# Editing a nanobody against a Bacillaceae SCP2 domain-containing protein

The surface covered by this nanobody was largely helical, with exposed leucines and aromatic side chains alongside polar and charged loop residues. It belonged to the target, an SCP2 domain-containing protein from Bacillaceae. Every structure and binding outcome here came from computation, not experiment.

Target sequence: MREYLEKVVDQCETRYHLQLLFPDTPFVLHFQCGTSGHSLSISNKGCNVLPDPHPDPNLTITAGDVRRLIALLEGNERLTSLVDKKEIEVRGGYRHLLFAESVLWLTRFHMVEPVSV

Starting nanobody: QVQLQESGGGLVQAGGSLRLSCTTSGFTFSDAAASWFRQAPGEEREFVGAINVSGSKTYYADSVKGRFTISRDNAKNTFYLQMNSLKTEDTAVYYCAAFSLADYYDSYGLGPPYWGQGTQVTVSS

Predicted starting complex, target first:
């Protein structure tokens, strides 16, 4: 799971229009599967996978099957779609859910590269 | 629906100053960032600068650093470009592009989906 989170970090660090939309205070997104948990920190000062799970994330995404979290991080599934199908659970506010979905969708590494203009 | 209108352009002598405005509607302004671009006749559109969603960070092209300042006023739903020490090379149509994360999501990350009509700045020697 950490390998996929690092790819999200790489996209967050290279996409300048996306960085313009990041908050001053870090947004903390936590991913949990069983006893395995990883926290992602997103702000206009930097994005990184935290060394330890954050005790008070803004949003927690929980799955019983790690393959659901991988599909989300690869951009093969939308966050709201997985919630609607009850394949993952989310704890946190609706605005935080929408922020997380947008970031995870926009950082999908399989997206077709746009034609240069 | 999102609307952007630039204003404040005009004719000014070299060394002078102008302040451009980009008035917005149709989104939650506090969720929006903005970029300014300019285009001279026969040239490609050039990045001028940007301001992030909170207003805490601004970015500038090297050609305008130290002369131009971008700001925002959330009460007026407006972004500003303050242009000082103007040069004849600054002559161009200036465009504002404002966008939120939701707008960027809807464009599949291909760039800001909304642009103003532009305002002409002409700097005479």
């Amino acid at each position: 799971m950490r390998e996929y989170l690092e790819k999200v970090v790489d996209q967050c660090e290279t996409r300048y229009h996306l960085q313009l939309l990041f908050p001053d205070t870090p947004f903390v997104l936590h991913f949990q599967c069983g006893t395995s948990g990883h926290s992602l920190s997103i702000s206009n000062k930097g994005c990184n996978v935290l060394p330890d799970p954050h005790p008070d994330p803004n949003l927690t995404i929980t799955a019983g099957d790690v393959r659901r979290l991988i599909a989300l991080l690869e951009g093969n599934e939308r966050l709201t779609s997985l919630v609607d199908k009850k394949e993952i659970e989310v704890r946190g506010g609706y605005r935080h859910l929408l922020f997380a979905e947008s970031v995870l969708w926009l950082t999908r590494f399989h997206m077709v590269e746009p034609v240069s203009v | 629906q999102v609307q952007l209108q630039e204003s404040g352009g005009g004719l000014v002598q070299a060394g002078g100053s102008l302040r451009l405005s980009c008035t917005t509607s149709g989104f939650t302004f506090s969720d929006a960032a903005a970029s300014w671009f300019r285009q001279a006749p026969g040239e490609e559109r050039e990045f001028v600068g940007a301001i992030n969603v909170s207003g805490s960070k601004t970015y500038y092209a090297d050609s305008v650093k130290g002369r131009f300042t971008i700001s925002r006023d959330n009460a007026k739903n407006t972004f500003y470009l303050q242009m000082n020490s103007l040069k004849t090379e600054d002559t161009a149509v200036y465009y504002c592009a404002a966008f939120s994360l939701a707008d960027y999501y809807d464009s599949y990350g291909l760039g800001p989906p909304y642009w103003g009509q532009g305002t002409q700045v002409t700097v005479s020697s």

Numbering runs sequentially along each chain, not by an antibody scheme. In the starting model, the binder's A33, A50, N52 and Y59 surrounded target L20, while its CDR2 loop hydrogen-bonded to target D24 and N44. CDR3 covered target H17, L21 and the helix bearing S102, W105 and L106. Each variant was made from the best design so far, called the parent.

## A50→F, F99→L, Y105→Q and Y108→M

In this variant, the binder's predicted hold on the target was far weaker. In the parent, A50 lay against target L20, F99 against H17 and L21, and Y105 against S102 and W105 while hydrogen-bonding to R78. Binder Y108 made only glancing contact. The variant could not be placed reliably, so no single edit could be blamed, and all were dropped.

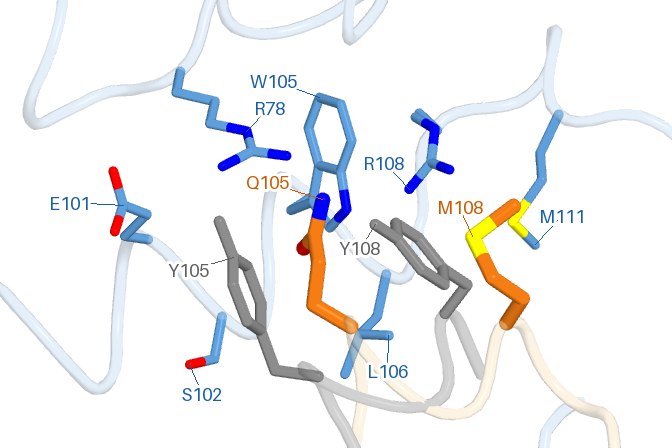
Y105→Q and Y108→M are overlaid on the parent's pose near target R78, S102 and W105, with old side chains gray, new ones orange and target residues blue. Dashes in these pictures mark polar contacts in a single prediction; the description keeps to bonds found in a majority of the models.

## V53→P and Y108→F

This pair of edits left the modelled grip much looser, and the parent stayed. In CDR2, V53 had formed a backbone-to-backbone hydrogen bond with target L20 and rested on L21, whereas proline only grazed them. Binder position 108 remained marginal, and a new hydrogen bond from binder N52 to target D24 did not compensate. Proline lacks a backbone NH and restricts loop shape, which plausibly explained the loss.

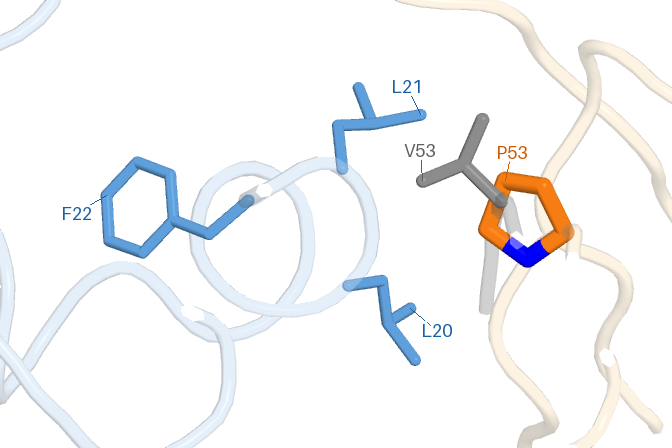
V53→P is shown beside target L20, L21 and F22.

## N52→I, V53→T, S54→T and Y104→R

Carrying these edits, the computed complex appeared far less stable than the parent's. The original CDR2 residues had met target L20, L21 and D24, while Y104 in CDR3 had covered target H17, L18 and L106. Arginine may have suited those leucines poorly, but without a dependable pose the cause stayed unresolved. The variant was discarded.

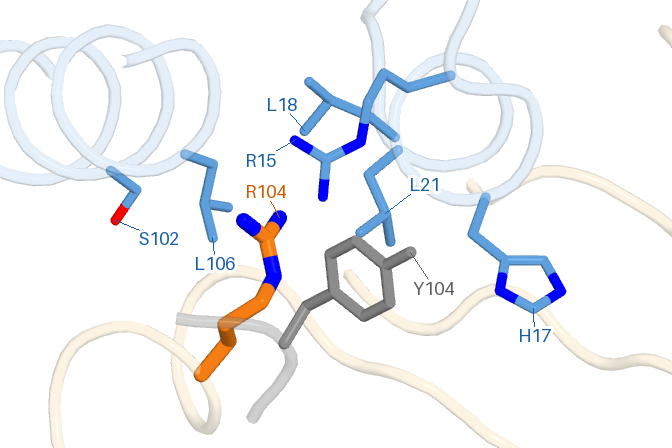
Y104→R is overlaid on the parent's pose among target H17, L18, L21 and L106.

## S56→H and P112→L

When these edits were introduced, predicted binding was much weaker, and neither was kept. Binder S56 had hydrogen-bonded to target D24 and N44, and binder P112 had leaned on target H17. Both replacements were bulkier and might have crowded their sites, although the model was too uncertain to show it.

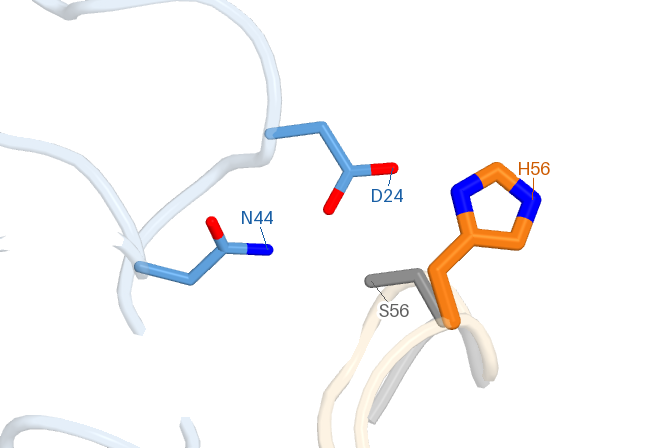
S56→H is shown with target D24 and N44.

## F99→Y and A102→R

With these CDR3 edits, predicted binding moved upward, and the variant became the parent. Y99 preserved the ring's contacts with target H17 and L21 and added a hydrogen bond to the H17 backbone. Where A102 had lacked a steady partner, the long, positive arginine formed a salt bridge with target E101 and a hydrogen bond with target S102. Binder Y104 also gained contact with target L21. Adding polar partners while preserving packing probably helped, but the credit could not be divided.

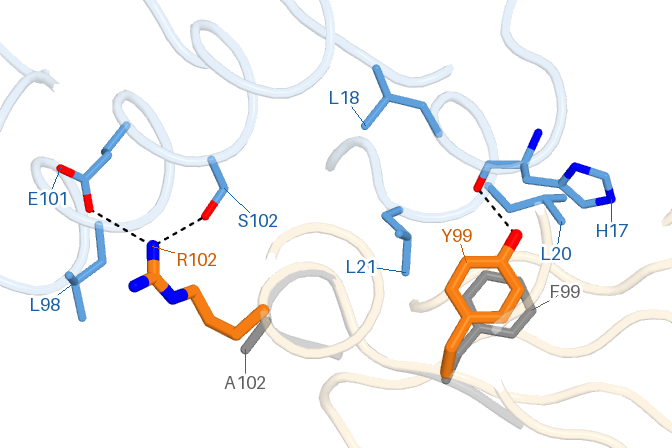
F99→Y and A102→R are shown with target H17, L21, E101 and S102.

## N52→S, V53→P, Y108→F and P112→K

Predicted binding after these edits was far worse than that of the parent, which was retained. Binder N52 and V53 had engaged target L20, P112 had met target H17, and Y108 had only brushed the surface. Proline at 53 was again a suspect, but no trustworthy pose emerged to test that idea.

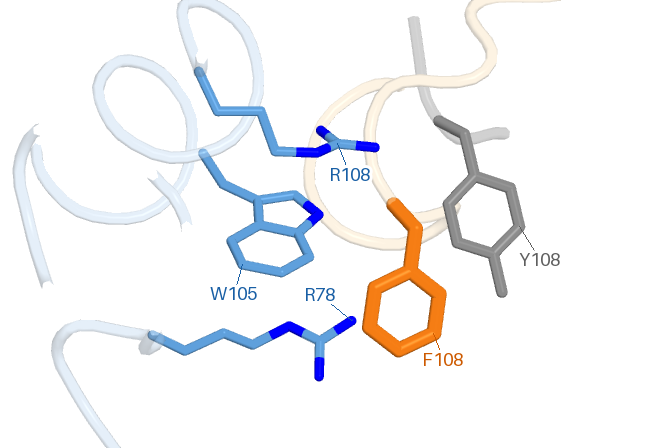
Y108→F is overlaid on the parent's pose near target R78, W105 and R108.

## D31→E, S100→T, D106→Y and G111→E

In this variant, the binder's hold was predicted to be stronger, and all four edits were carried forward. Position 31 in CDR1 and position 100 in CDR3 skimmed target L21 both before and after, while binder positions 106 and 111 remained without steady partners. Elsewhere, binder A33 gained contact with target L21, and R102 settled against target L98 and hydrogen-bonded to its backbone. The edited residues' own contacts did not explain the gain, which may have come from a subtle loop adjustment.

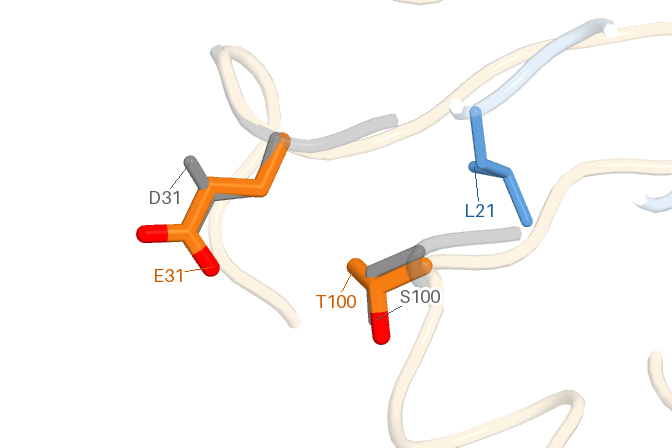
D31→E and S100→T are shown near target L21.

## Y104→I

This CDR3 edit loosened the modelled hold and was dropped. In the current parent, Y104 hydrogen-bonded to target R15 and spanned H17, L18, L21 and L106. Isoleucine kept only L21 and L106, and the backbone of binder G109 also lost its hydrogen bond to R15. Hydrophobicity alone apparently could not replace tyrosine's reach and hydroxyl.

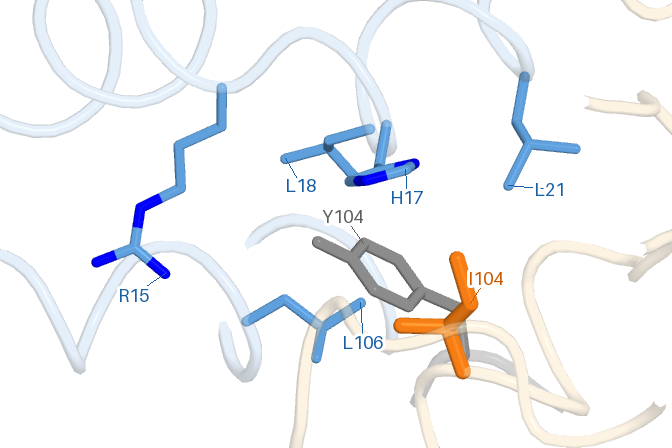
Y104→I is shown among target R15, H17, L18, L21 and L106.

## A33→I

With isoleucine at this CDR1 position, the modelled complex looked much less stable, so alanine stayed. Either side chain touched target L20 and L21. However, binder A50 lost contact with L20, and V53 lost both its backbone hydrogen bond to L20 and its contact with L21. The extra bulk seemed to prop CDR2 away from the target.

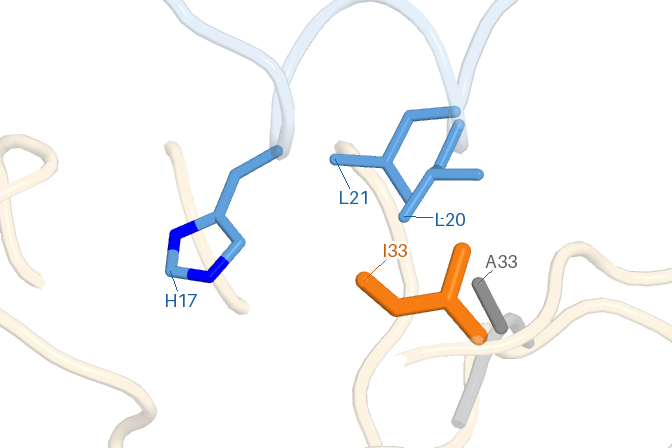
A33→I is shown beside target H17, L20 and L21.

## Y108→F

When Y108→F was introduced alone, predicted binding was about the same, and the parent was kept. This CDR3 tyrosine had by now acquired a hydrogen bond to target R78 and contact with W105, while phenylalanine had no lasting partner. Those interactions thus appeared dispensable. The result also pointed to V53→P as the harmful half of the earlier pair, although the parents differed.

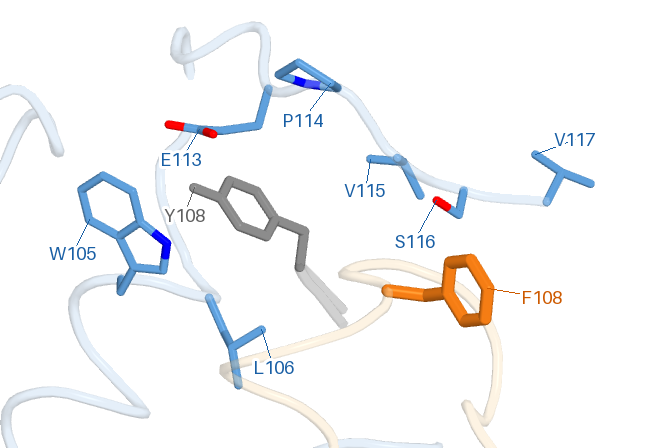
Y108→F is shown with target W105, L106 and the stretch from E113 to V117.

## Y104→K

Lysine at 104 sent predicted binding sharply downward and was rejected. It kept none of tyrosine's contacts with target R15, H17 or the neighboring leucines, and the binder shifted. Binder Y99 and R102 lost their hydrogen bonds to the target backbone, and A33 left target L21. New contacts, from binder Y99 to target L20 and binder Y106 to target L106, did not make up for this. A positive charge was probably unwelcome among leucines and beside an arginine.

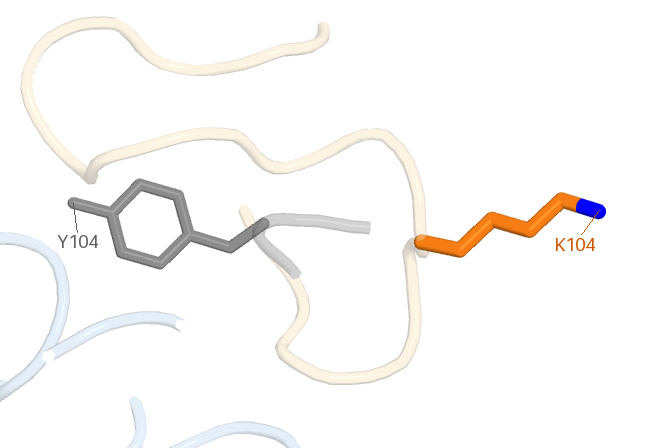
Y104→K is shown with the old binder laid onto the new pose.

## Y105→L

Computed binding after Y105→L was far worse than the parent's, so this CDR3 tyrosine remained. It had hydrogen-bonded to target R78 and lain across E101, S102 and W105, whereas leucine met only W105 and L106. Binder R102 also lost its hold on target L98, and A33 its contact with L21. This partly polar site seemed to favor a broad ring with a polar tip.

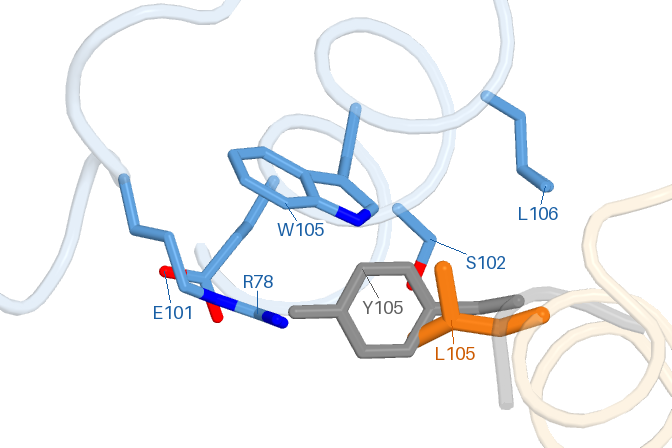
Y105→L is shown with target R78, E101, S102, W105 and L106.

## A33→V

In the A33→V variant, the expected hold on the target was far weaker, and the edit was discarded. Like isoleucine, valine still touched target L20 and L21, but binder A50 and V53 lost their contacts there, including the backbone hydrogen bond. Even a modest branched side chain appeared too large.

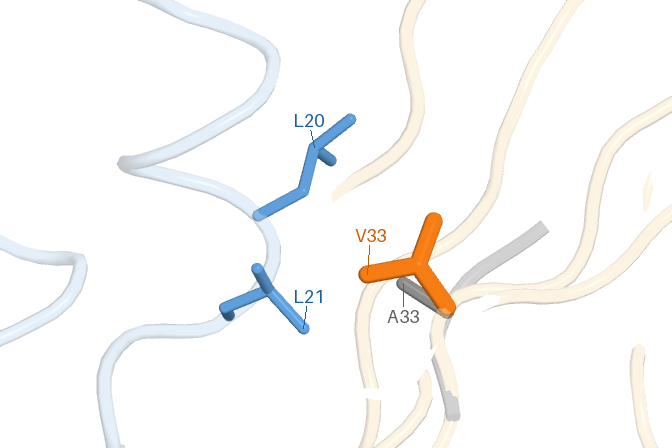
A33→V is shown against target L20 and L21.

## Y108→Q

Glutamine at 108 tightened the predicted hold, giving a new parent. It gave up tyrosine's hydrogen bond to target R78 and contact with W105, and only brushed target L106 and M111. These contacts did not explain the improvement. Since phenylalanine had been neutral, a flexible polar residue may have suited this edge better than a ring.

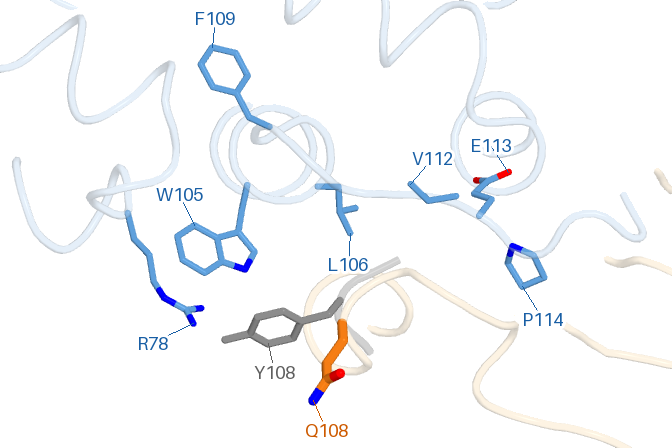
Y108→Q is shown near target R78, W105 and L106.

## V53→P and T100→S

Carrying this pair, the computed complex appeared much less stable, and neither edit was adopted. Binder position 100 grazed target L21 either way. At 53, proline again lost the backbone hydrogen bond to target L20 and close contact with L21, while binder S56 lost its hydrogen bond to target N44. Disruption of CDR2 was the likelier cause, although V53→P was never tried alone.

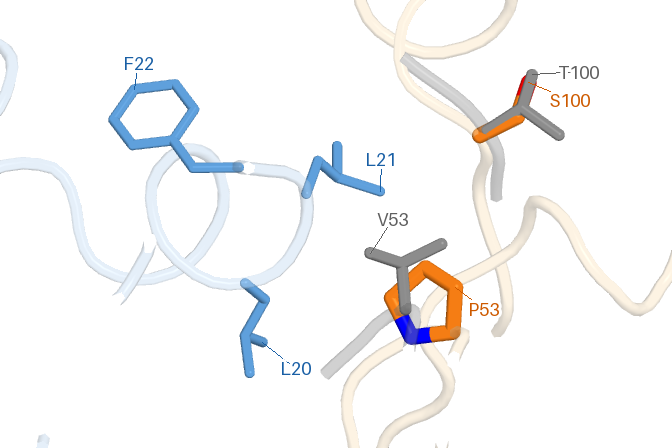
V53→P and T100→S are shown with target L20, L21 and F22.

## The final design

The best design combined D31→E, F99→Y, S100→T, A102→R, D106→Y, Y108→Q and G111→E. Its predicted binding was far better than that of the start, and its interface was modelled with confidence.

Final nanobody: QVQLQESGGGLVQAGGSLRLSCTTSGFTFSEAAASWFRQAPGEEREFVGAINVSGSKTYYADSVKGRFTISRDNAKNTFYLQMNSLKTEDTAVYYCAAYTLRDYYYSQGLEPPYWGQGTQVTVSS

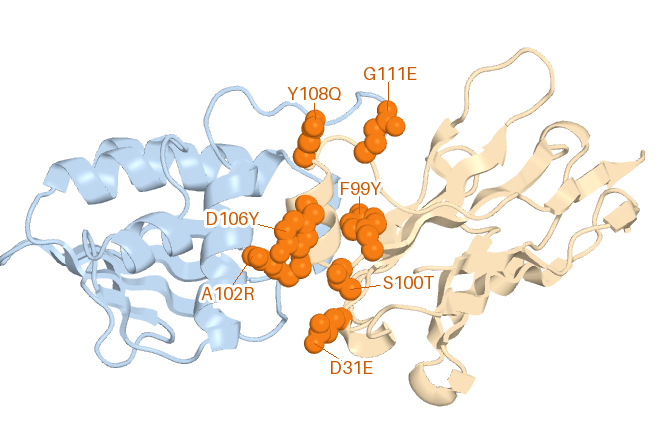
The whole final complex shows the target in pale blue, the binder in pale orange and side chains that differ from the start as orange spheres.

## What this target wants from a binder

The predictions favored a close fit around target L20 and L21, with a small alanine at binder position 33 and a residue at 53, here valine, that preserved the backbone hydrogen bond. Nearby, binder serines 54 and 56 supplied polar partners for the target's loops at D24 and N44.

In CDR3, they favored tyrosines that both packed and hydrogen-bonded: Y104 beside target R15, H17 and the leucines, and Y105 beside target R78 and W105. Binder Y99 over target H17 and a positive R102 facing target E101 were favored as a pair, and glutamine outperformed the aromatic rings at binder position 108.

The models argued against added bulk at binder position 33, isoleucine or especially lysine at 104, leucine at 105 and, most likely, proline at 53.